# Tuning a nanobody against a Bradyrhizobium DUF6894 protein

The starting design was a 117-residue nanobody (VHH) modelled against a DUF6894 domain-containing protein from Bradyrhizobium.

Target sequence: MKFYFDIKDDFFAAVDEDGVDLPGPEAAEREAIAMATSIARDVASAKGTQVFITVRNEKHPLLELSVTVARKALT

Starting nanobody: QWQLVESGGGLVQAGGSLRLSCTASGFTGSLKTMGWYRQTAGNEREWVAFIVLKTIAIYADSVKGRFTISRDNAKNTVYLQMNSLKPEDTAVYYCAAAEDFYEDLSWGQGTPVTVSS

Co-folded model of the target and the binder:
């Protein structure tokens, strides 16, 4: 099955036009979680480190998930 | 073991353009993440732009509308088209890539970019 992964934060959106072949919706969700956590880890955030991913199939959106890293300096 | 090989850096006047490229030499699989960081003297590396999967591009705010990242998946090569360059873009630019989202980034040796006023 082909799934599409759109990425957004408060100020921009990247639309997946190519898609990825995966066994099913459970695999697509696992991929989205891995992708969002990778971005949150690797992207230094001036934006408060919130990453949204929308998973779509060829017909419609299936789910949206987010990873949020909240930072409070204590010194 | 595969390596990231950058090219395309150099000296350019403000308002000019450069195109960086980076190839995963010796790699035969598919890389899930390819992108660019940059580093100025005395600072930590900062991200510039990434392609996730094949086509999903994300950009730092400081480069949006000026830089374009693209990828040739057949060659495992990522490009950074840098337009409207400013002196603040002066840095060593590092290619970064990972095979899987759970793995740490591998790094190239860096290519210096100098933007003169």
């Amino acid at each position: 099955m082909k799934f599409y992964f759109d990425i957004k934060d408060d100020f921009f959106a990247a639309v997946d036009e190519d898609g990825v072949d995966l066994p099913g919706p459970e695999a697509a969700e696992r991929e989205a979680i891995a992708m969002a956590t990778s971005i949150a880890r690797d992207v230094a955030s001036a934006k408060g480190t919130q990453v949204f991913i929308t998973v779509r199939n060829e017909k419609h959106p299936l789910l949206e998930l987010s990873v949020t890293v909240a930072r409070k300096a204590l010194t | 073991q595969w390596q990231l090989v950058e090219s395309g850096g150099g000296l350019v006047q403000a308002g000019g353009s450069l195109r960086l490229s980076c190839t995963a030499s010796g790699f035969t699989g598919s890389l899930k993440t390819m992108g660019w960081y940059r580093q100025t003297a005395g600072n930590e590396r900062e991200w510039v732009a990434f392609i996730v999967l094949k086509t999903i591009a994300i950009y730092a705010d400081s480069v949006k509308g000026r830089f374009t990242i693209s990828r040739d998946n057949a060659k495992n090569t990522v490009y950074l088209q840098m337009n409207s360059l400013k002196p603040e873009d002066t840095a060593v630019y590092y290619c970064a890539a990972a095979e899987d989202f759970y793995e740490d980034l591998s790094w190239g040796q860096g290519t210096p970019v100098t933007v003169s006023s």

Residues are numbered sequentially along each chain, not by an antibody scheme. The nanobody's CDR3 loop lay along a target helix from Glu31 to Asp42, while Lys32 of CDR1 paired with target Glu31. CDR2 covered hydrophobic target residues, including Phe5, Ile7, Phe12, Met35 and Ile39, and reached an acidic loop at Asp16 and Asp18. Framework residues Tyr37 and Trp47 met target Asp42 and Val43, respectively.

All structures and binding outcomes described here are predictions, with no affinity measurements behind them. Each mutant was made from, and compared with, the current lead, meaning the best design up to that point.

## 1. K32Y

Lys32 in CDR1 formed a salt bridge with target Glu31. With tyrosine in its place, computed binding went down sharply, and the starting design remained the lead. The mutant could not be placed reliably on the target. Tyrosine is bulky and uncharged, so it probably made a poor partner for the glutamate.

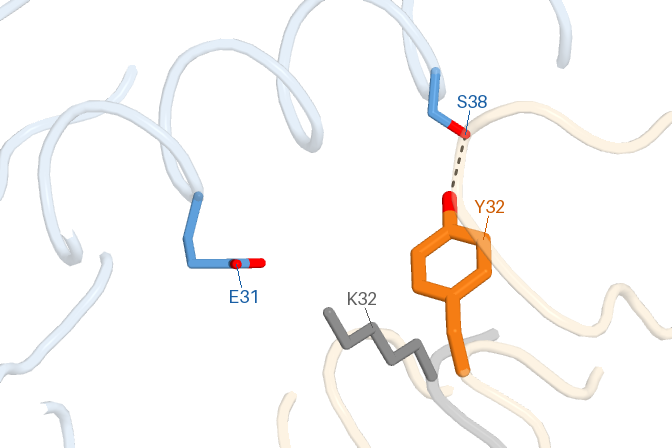
K32Y beside target Glu31 and Ser38, with the old side chain gray, the new one orange and target residues blue. Each close-up shows one of several predicted models, with close polar atoms joined by dashes; a bond that most other predictions lack is treated as absent in the text.

## 2. V52I, L53G and K54L

In CDR2, Val52 rested against target Met35 and Ile39, Leu53 against target Phe5, Val20 and Met35, and Lys54 grazed target Asp18. The triple mutant was predicted to bind more weakly and was set aside. Ile52 kept valine's partners, but neither Gly53 nor Leu54 held a consistent contact. Loss of the Leu53 side chain was a plausible cause, although this mutant could not separate the mutations.

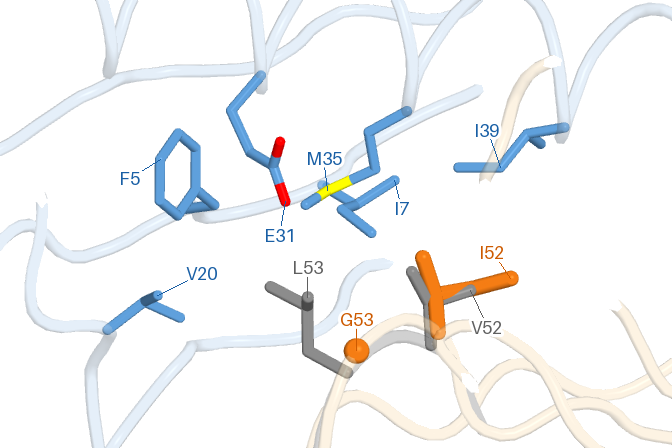
V52I and L53G among target Phe5, Ile7, Val20, Glu31, Met35 and Ile39.

## 3. L105F

Leu105 in CDR3 lay against target Asp42. Phenylalanine here was predicted to be strongly deleterious and was not kept. No dependable model of the complex emerged, but the rigid ring may have been too large for the space beside the target helix.

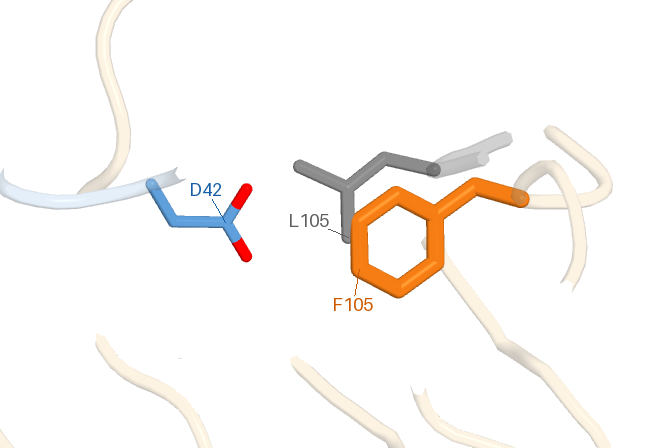
L105F next to target Asp42.

## 4. L105I

The same leucine, in contact with target Asp42, was changed to its isomer. Computed binding went down, so Leu105 stayed. The binding arrangement was again uncertain. Isoleucine matches leucine in size but branches closer to the backbone, which suggested that shape mattered here as well as volume.

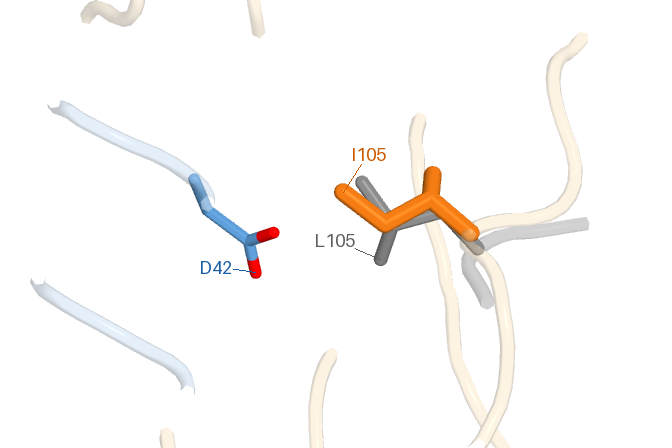
L105I next to target Asp42.

## 5. Y102D

Tyr102 in CDR3 leaned on Ala34 of the target helix. The aspartate mutant was predicted to bind more tightly and became the current lead. Asp102 made only a glancing contact with target Arg41. Elsewhere, nanobody Phe50 gained packing against target Asp42, while Val52 eased away from target Met35. A negative charge near the arginine may have helped, though so light a contact did not fully explain the gain.

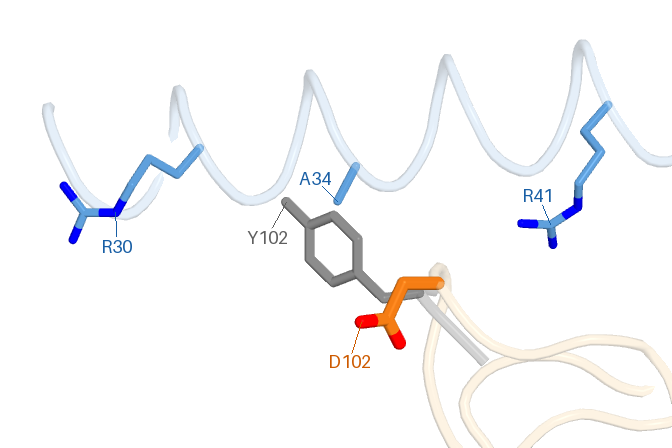
Y102D with target Arg30, Ala34 and Arg41.

## 6. I58D

In the current lead, Ile58 of CDR2 nestled among target Ile7, Phe12 and Ile39. Aspartate sent computed binding far down and was rejected. The complex could no longer be modelled with confidence. A carboxylate is costly to remove from water, and these hydrophobic neighbours presumably offered nothing to repay that cost.

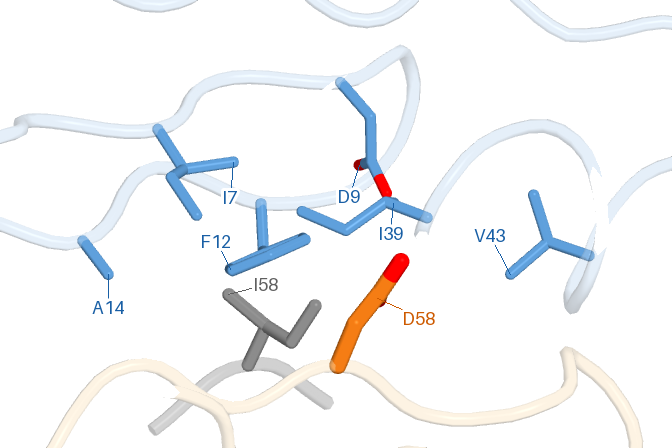
I58D among target Ile7, Asp9, Phe12, Ala14, Ile39 and Val43.

## 7. V52T, Y59A and F101E

In CDR2, Val52 lightly touched target Ile7 and Met35, and Tyr59 brushed target Phe12. Phe101 of CDR3 lay across target Glu31, Ala34, Met35 and Ser38, with a backbone hydrogen bond to target Arg41. Together, the mutations were predicted to be highly deleterious, and the lead was unchanged. No reliable binding mode was found. Exchanging a well-packed ring for a negative charge near target Glu31 seemed the likeliest cause, but the other mutations may have contributed.

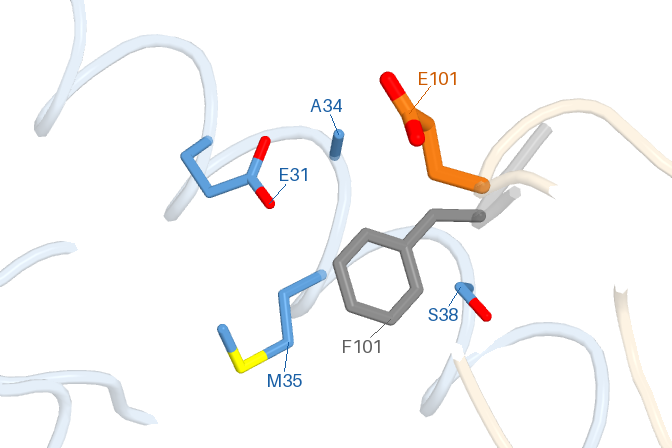
F101E, overlaid on the earlier design's pose, with target Glu31, Ala34, Met35 and Ser38.

## 8. F50L, V52S and F101M

Phe50 of CDR2 pressed against target Asp42 and Val43, Val52 skimmed target Ile7 and Met35, and Phe101 covered the target helix from Glu31 to Ser38. This mutant was predicted to bind much more weakly and was dropped. Its placement on the target was unresolved. Leucine and methionine are both hydrophobic, so the loss hinted that broad aromatic surfaces mattered, although the polar Ser52 could also have been responsible.

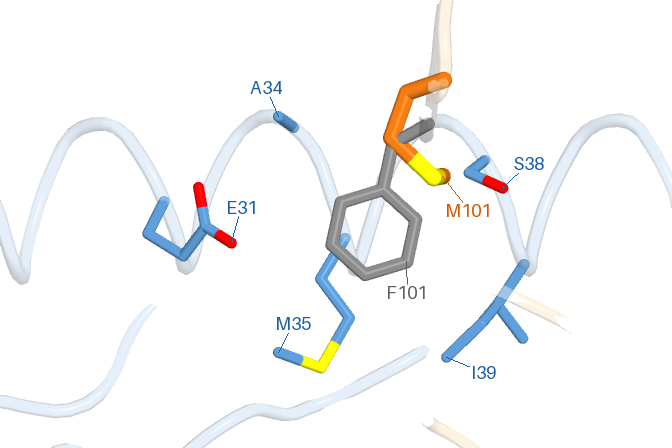
F101M, overlaid on the earlier design's pose, with target Glu31, Ala34, Met35, Ser38 and Ile39.

## 9. E103D

Glu103 in CDR3 made a backbone hydrogen bond to target Arg41. Shortening it to aspartate was predicted to be neutral, and the lead kept glutamate. Asp103 made the same bond, probably because a main-chain interaction depends little on a small change in side-chain length.

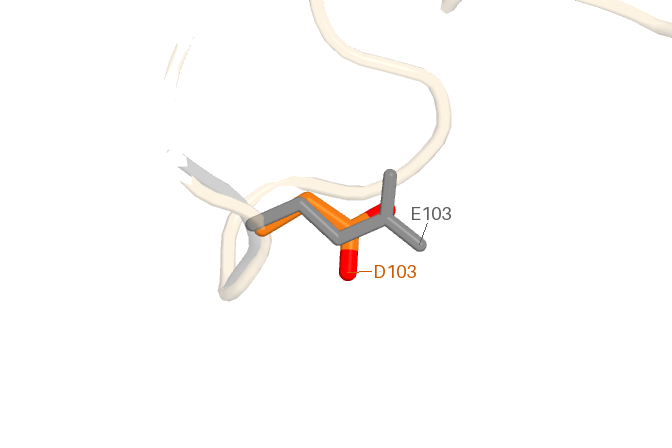
E103D, with no target residue near enough to be drawn.

## 10. T55S

Thr55 in CDR2 sat against Asp18 in the target's acidic loop. With serine, computed binding went up, and the mutation joined Y102D in the current lead. Ser55 formed a hydrogen bond to target Asp18, and the neighbouring Lys54 now settled against that aspartate too. Removing threonine's methyl group may have let the hydroxyl turn toward the carboxylate.

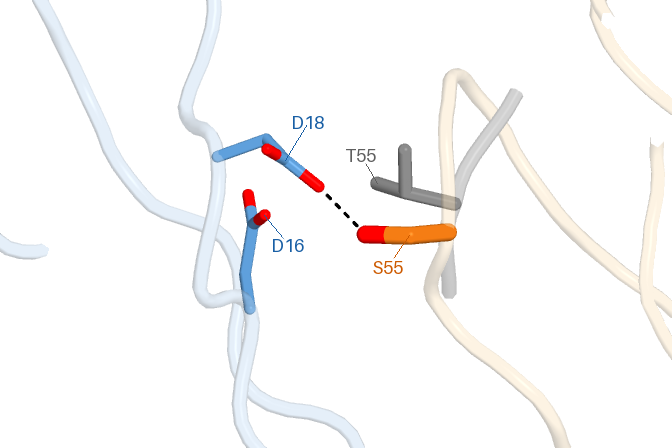
T55S beside target Asp16 and Asp18.

## 11. E103W

Glu103, linked through its backbone to target Arg41, was next replaced with tryptophan. Much weaker binding was predicted, and the mutant was discarded. There was no trustworthy structure from which to read new contacts. The large indole may have crowded the target helix or distorted CDR3, since even a backbone contact requires that the side chain fit.

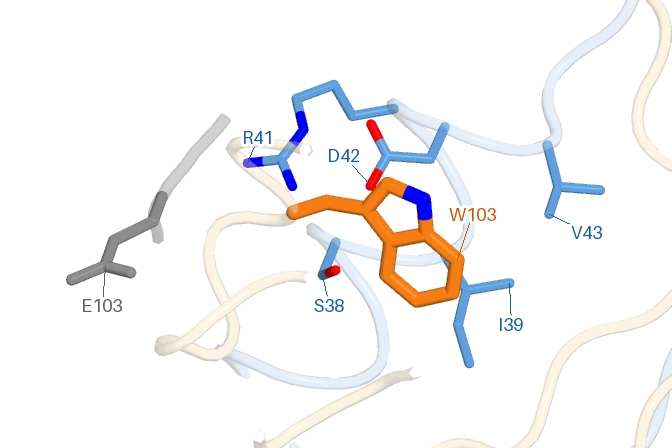
E103W, overlaid on the earlier design's pose, with target Ser38, Ile39, Arg41, Asp42 and Val43.

## 12. V52I, A57M and E103Q

In the current lead, Val52 contacted target Met35, Ala57 of CDR2 just reached target Ala14, and Glu103 held its backbone bond to target Arg41. The combination was predicted to be beneficial, and all three mutations were carried forward.

Ile52 touched target Ile39 as well as Met35, Met57 remained marginal, and Gln103 preserved the backbone bond. Framework Lys64 lost its contact with target Phe12. Fuller hydrophobic packing by Ile52 could explain the gain, as could removing a negative charge near target Asp42, but neither effect was isolated.

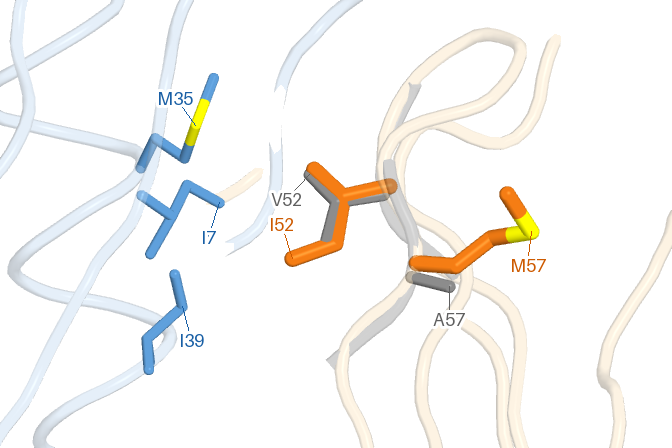
V52I and A57M with target Ile7, Met35 and Ile39.

## 13. M57A

Met57, in slight contact with target Ala14, was returned to alanine. Computed binding stayed about level, and the lead retained methionine. Ala57 touched the target just as lightly. The preceding gain therefore probably came from V52I, E103Q or both.

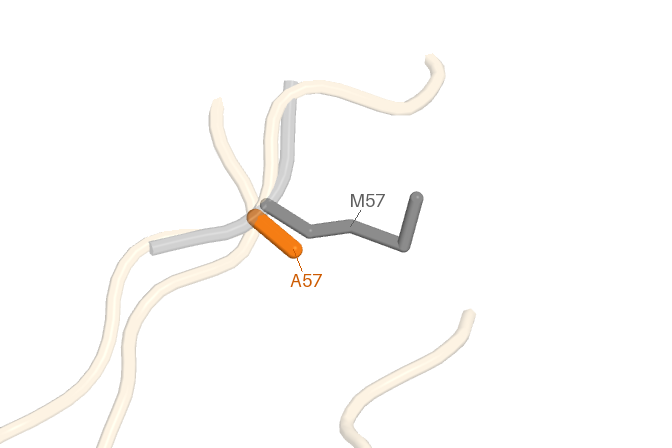
M57A, with no target residue near enough to be drawn.

## 14. K32R, Y59F and F101Y

Lys32 paired with target Glu31, Tyr59 grazed target Phe12, and Phe101 spread over the target helix. The mutant carrying all three substitutions was predicted to bind more weakly and was not adopted. Arg32 kept the salt bridge, Phe59 kept the light contact, and Tyr101 retained phenylalanine's interactions while adding a hydrogen bond to target Glu31. The contacts did not explain the decline; an extra hydrogen bond was no guarantee of a better prediction.

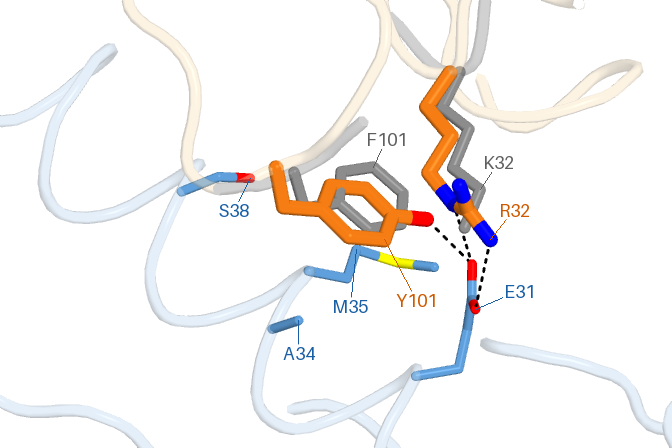
F101Y and K32R with target Glu31, Ala34, Met35 and Ser38.

## 15. K32Y, L53W and K54A

Lys32 supplied the salt bridge to target Glu31, while Leu53 and Lys54 lay against target Met35 and Asp18, respectively. Computed binding went down steeply, leaving the lead in place. The mutant had no well-defined position on the target. K32Y alone had been very damaging in the starting design and may have sufficed here, so little could be inferred about the other two mutations.

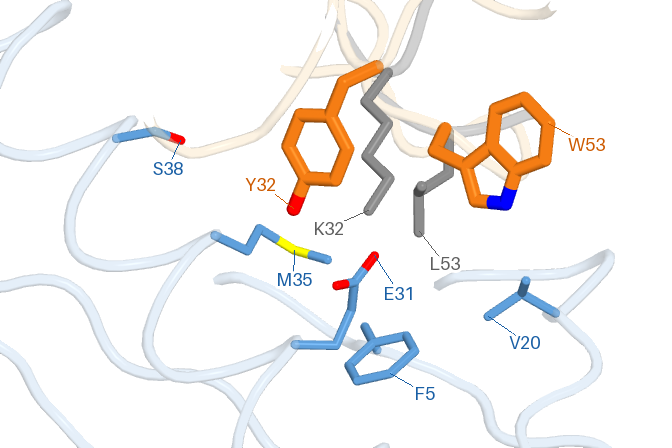
L53W and K32Y, overlaid on the earlier design's pose, with target Phe5, Val20, Glu31, Met35 and Ser38.

## 16. S55Y

Ser55 of CDR2 was hydrogen-bonded to target Asp18. The change to tyrosine was predicted to be severely deleterious, and serine stayed. Tyr55 rested against the aspartate without the hydrogen bond, and nanobody Lys54 lost its packing there. Serine, threonine and tyrosine all carry a hydroxyl, but apparently the smallest placed it best.

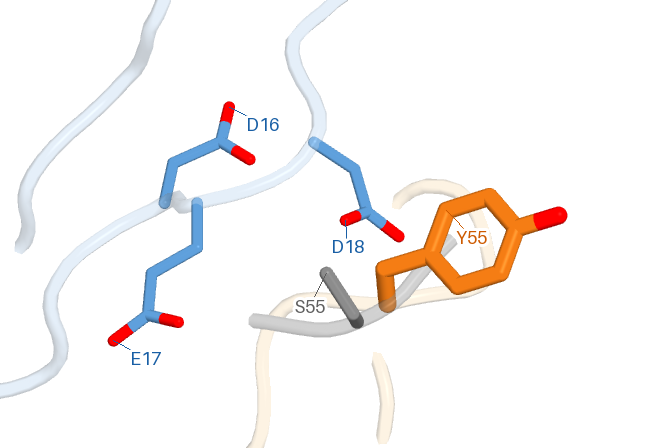
S55Y beside target Asp16, Glu17 and Asp18.

## 17. D100N

Asp100 in CDR3 had no persistent contact with the target. Converting it to the amide left computed binding essentially unchanged, and the lead kept aspartate. Asn100 also stayed clear of the target, suggesting that this charge contributed little.

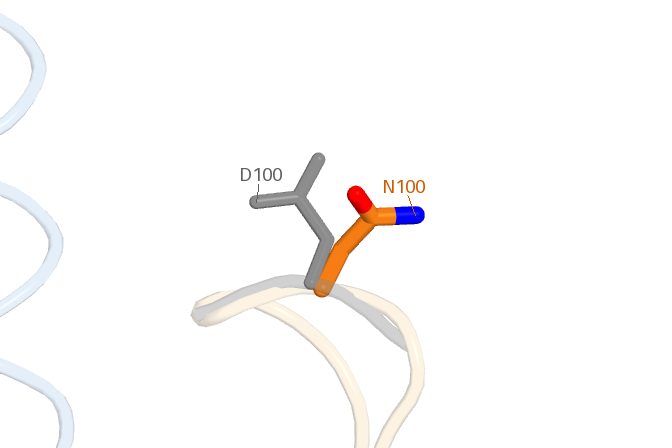
D100N, with no target residue near enough to be drawn.

## 18. L53G

Leu53, which lay against target Met35, was now changed to glycine on its own. The mutation was predicted to be deleterious and was not retained. Gly53 made no lasting contact, and nanobody Ile56 lost its packing against target Phe5. Leucine probably both supplied hydrophobic surface and steadied CDR2, consistent with the result for mutant 2.

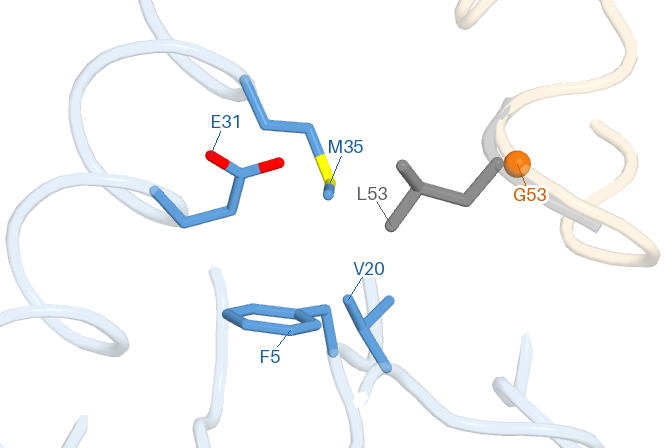
L53G with target Phe5, Val20, Glu31 and Met35.

## 19. L105E

Leu105, still resting on target Asp42, was replaced with glutamate. This mutant was predicted to bind more weakly, so the lead stood. Glu105 brought a negative charge close to that aspartate. Nanobody Tyr37 switched its hydrogen bond from the backbone of target Asp42 to the side chain, and Phe50 lost its packing against target Asp42 and Val43. Repulsion between the carboxylates probably unsettled this part of the interface.

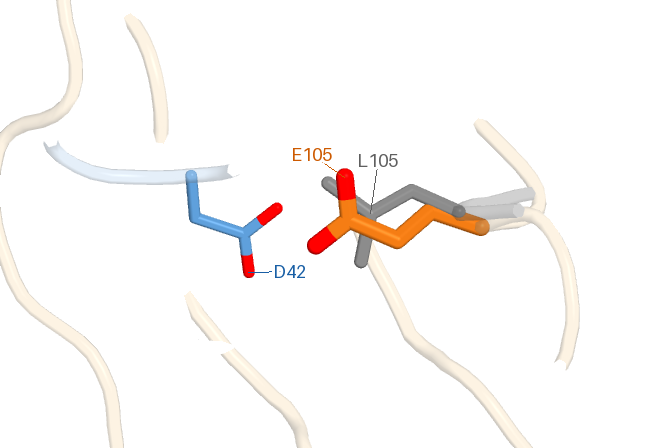
L105E next to target Asp42.

## The final design and what the target favored

The best design overall was mutant 12, which differed from the start by V52I, T55S, A57M, Y102D and E103Q. It was predicted to bind far more tightly than the starting nanobody, and its interface was modelled with confidence.

Final nanobody: QWQLVESGGGLVQAGGSLRLSCTASGFTGSLKTMGWYRQTAGNEREWVAFIILKSIMIYADSVKGRFTISRDNAKNTVYLQMNSLKPEDTAVYYCAAAEDFDQDLSWGQGTPVTVSS

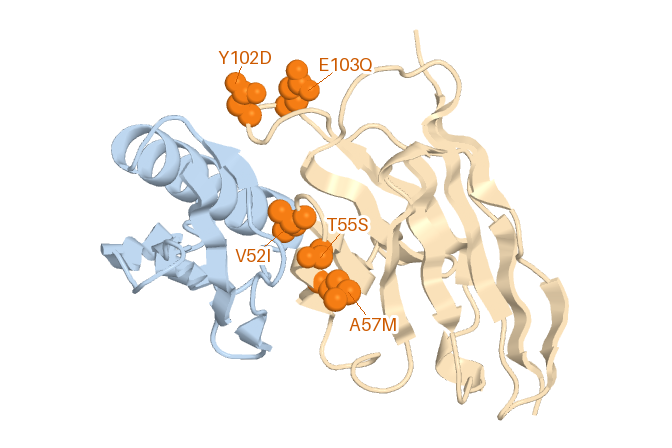
The final complex, with the target pale blue, the nanobody pale orange and the side chains that differ from the start as orange spheres.

Along the target helix, the predictions favored a positive partner for target Glu31, supplied by Lys32, and leucine at nanobody position 105 beside target Asp42. Nanobody Tyr37, Trp47 and Phe50 completed the contacts around target Asp42 and Val43. Phe101 covered the helix face, and every mutant that replaced it fared worse, although none changed it alone. Aspartate was preferred to tyrosine at nanobody position 102, while position 103 kept its backbone bond to target Arg41 with glutamate, aspartate or glutamine.

Over the target's hydrophobic patch, the favored design carried the aliphatic CDR2 residues Ile52, Leu53, Ile56 and Ile58, with single mutations supporting the roles of Leu53 and Ile58. At target Asp18, the predictions preferred a small hydrogen-bond donor, Ser55, with Lys54 alongside. Nanobody positions 57 and 100 were indifferent to the changes tried.

The predictions argued against aromatic replacements at nanobody positions 32, 55, 103 and 105, acidic side chains at 58 and 105, and glycine at 53. Overall, they favored close-fitting hydrophobic side chains at the centre of the site, bordered by polar groups matched to the target's charges.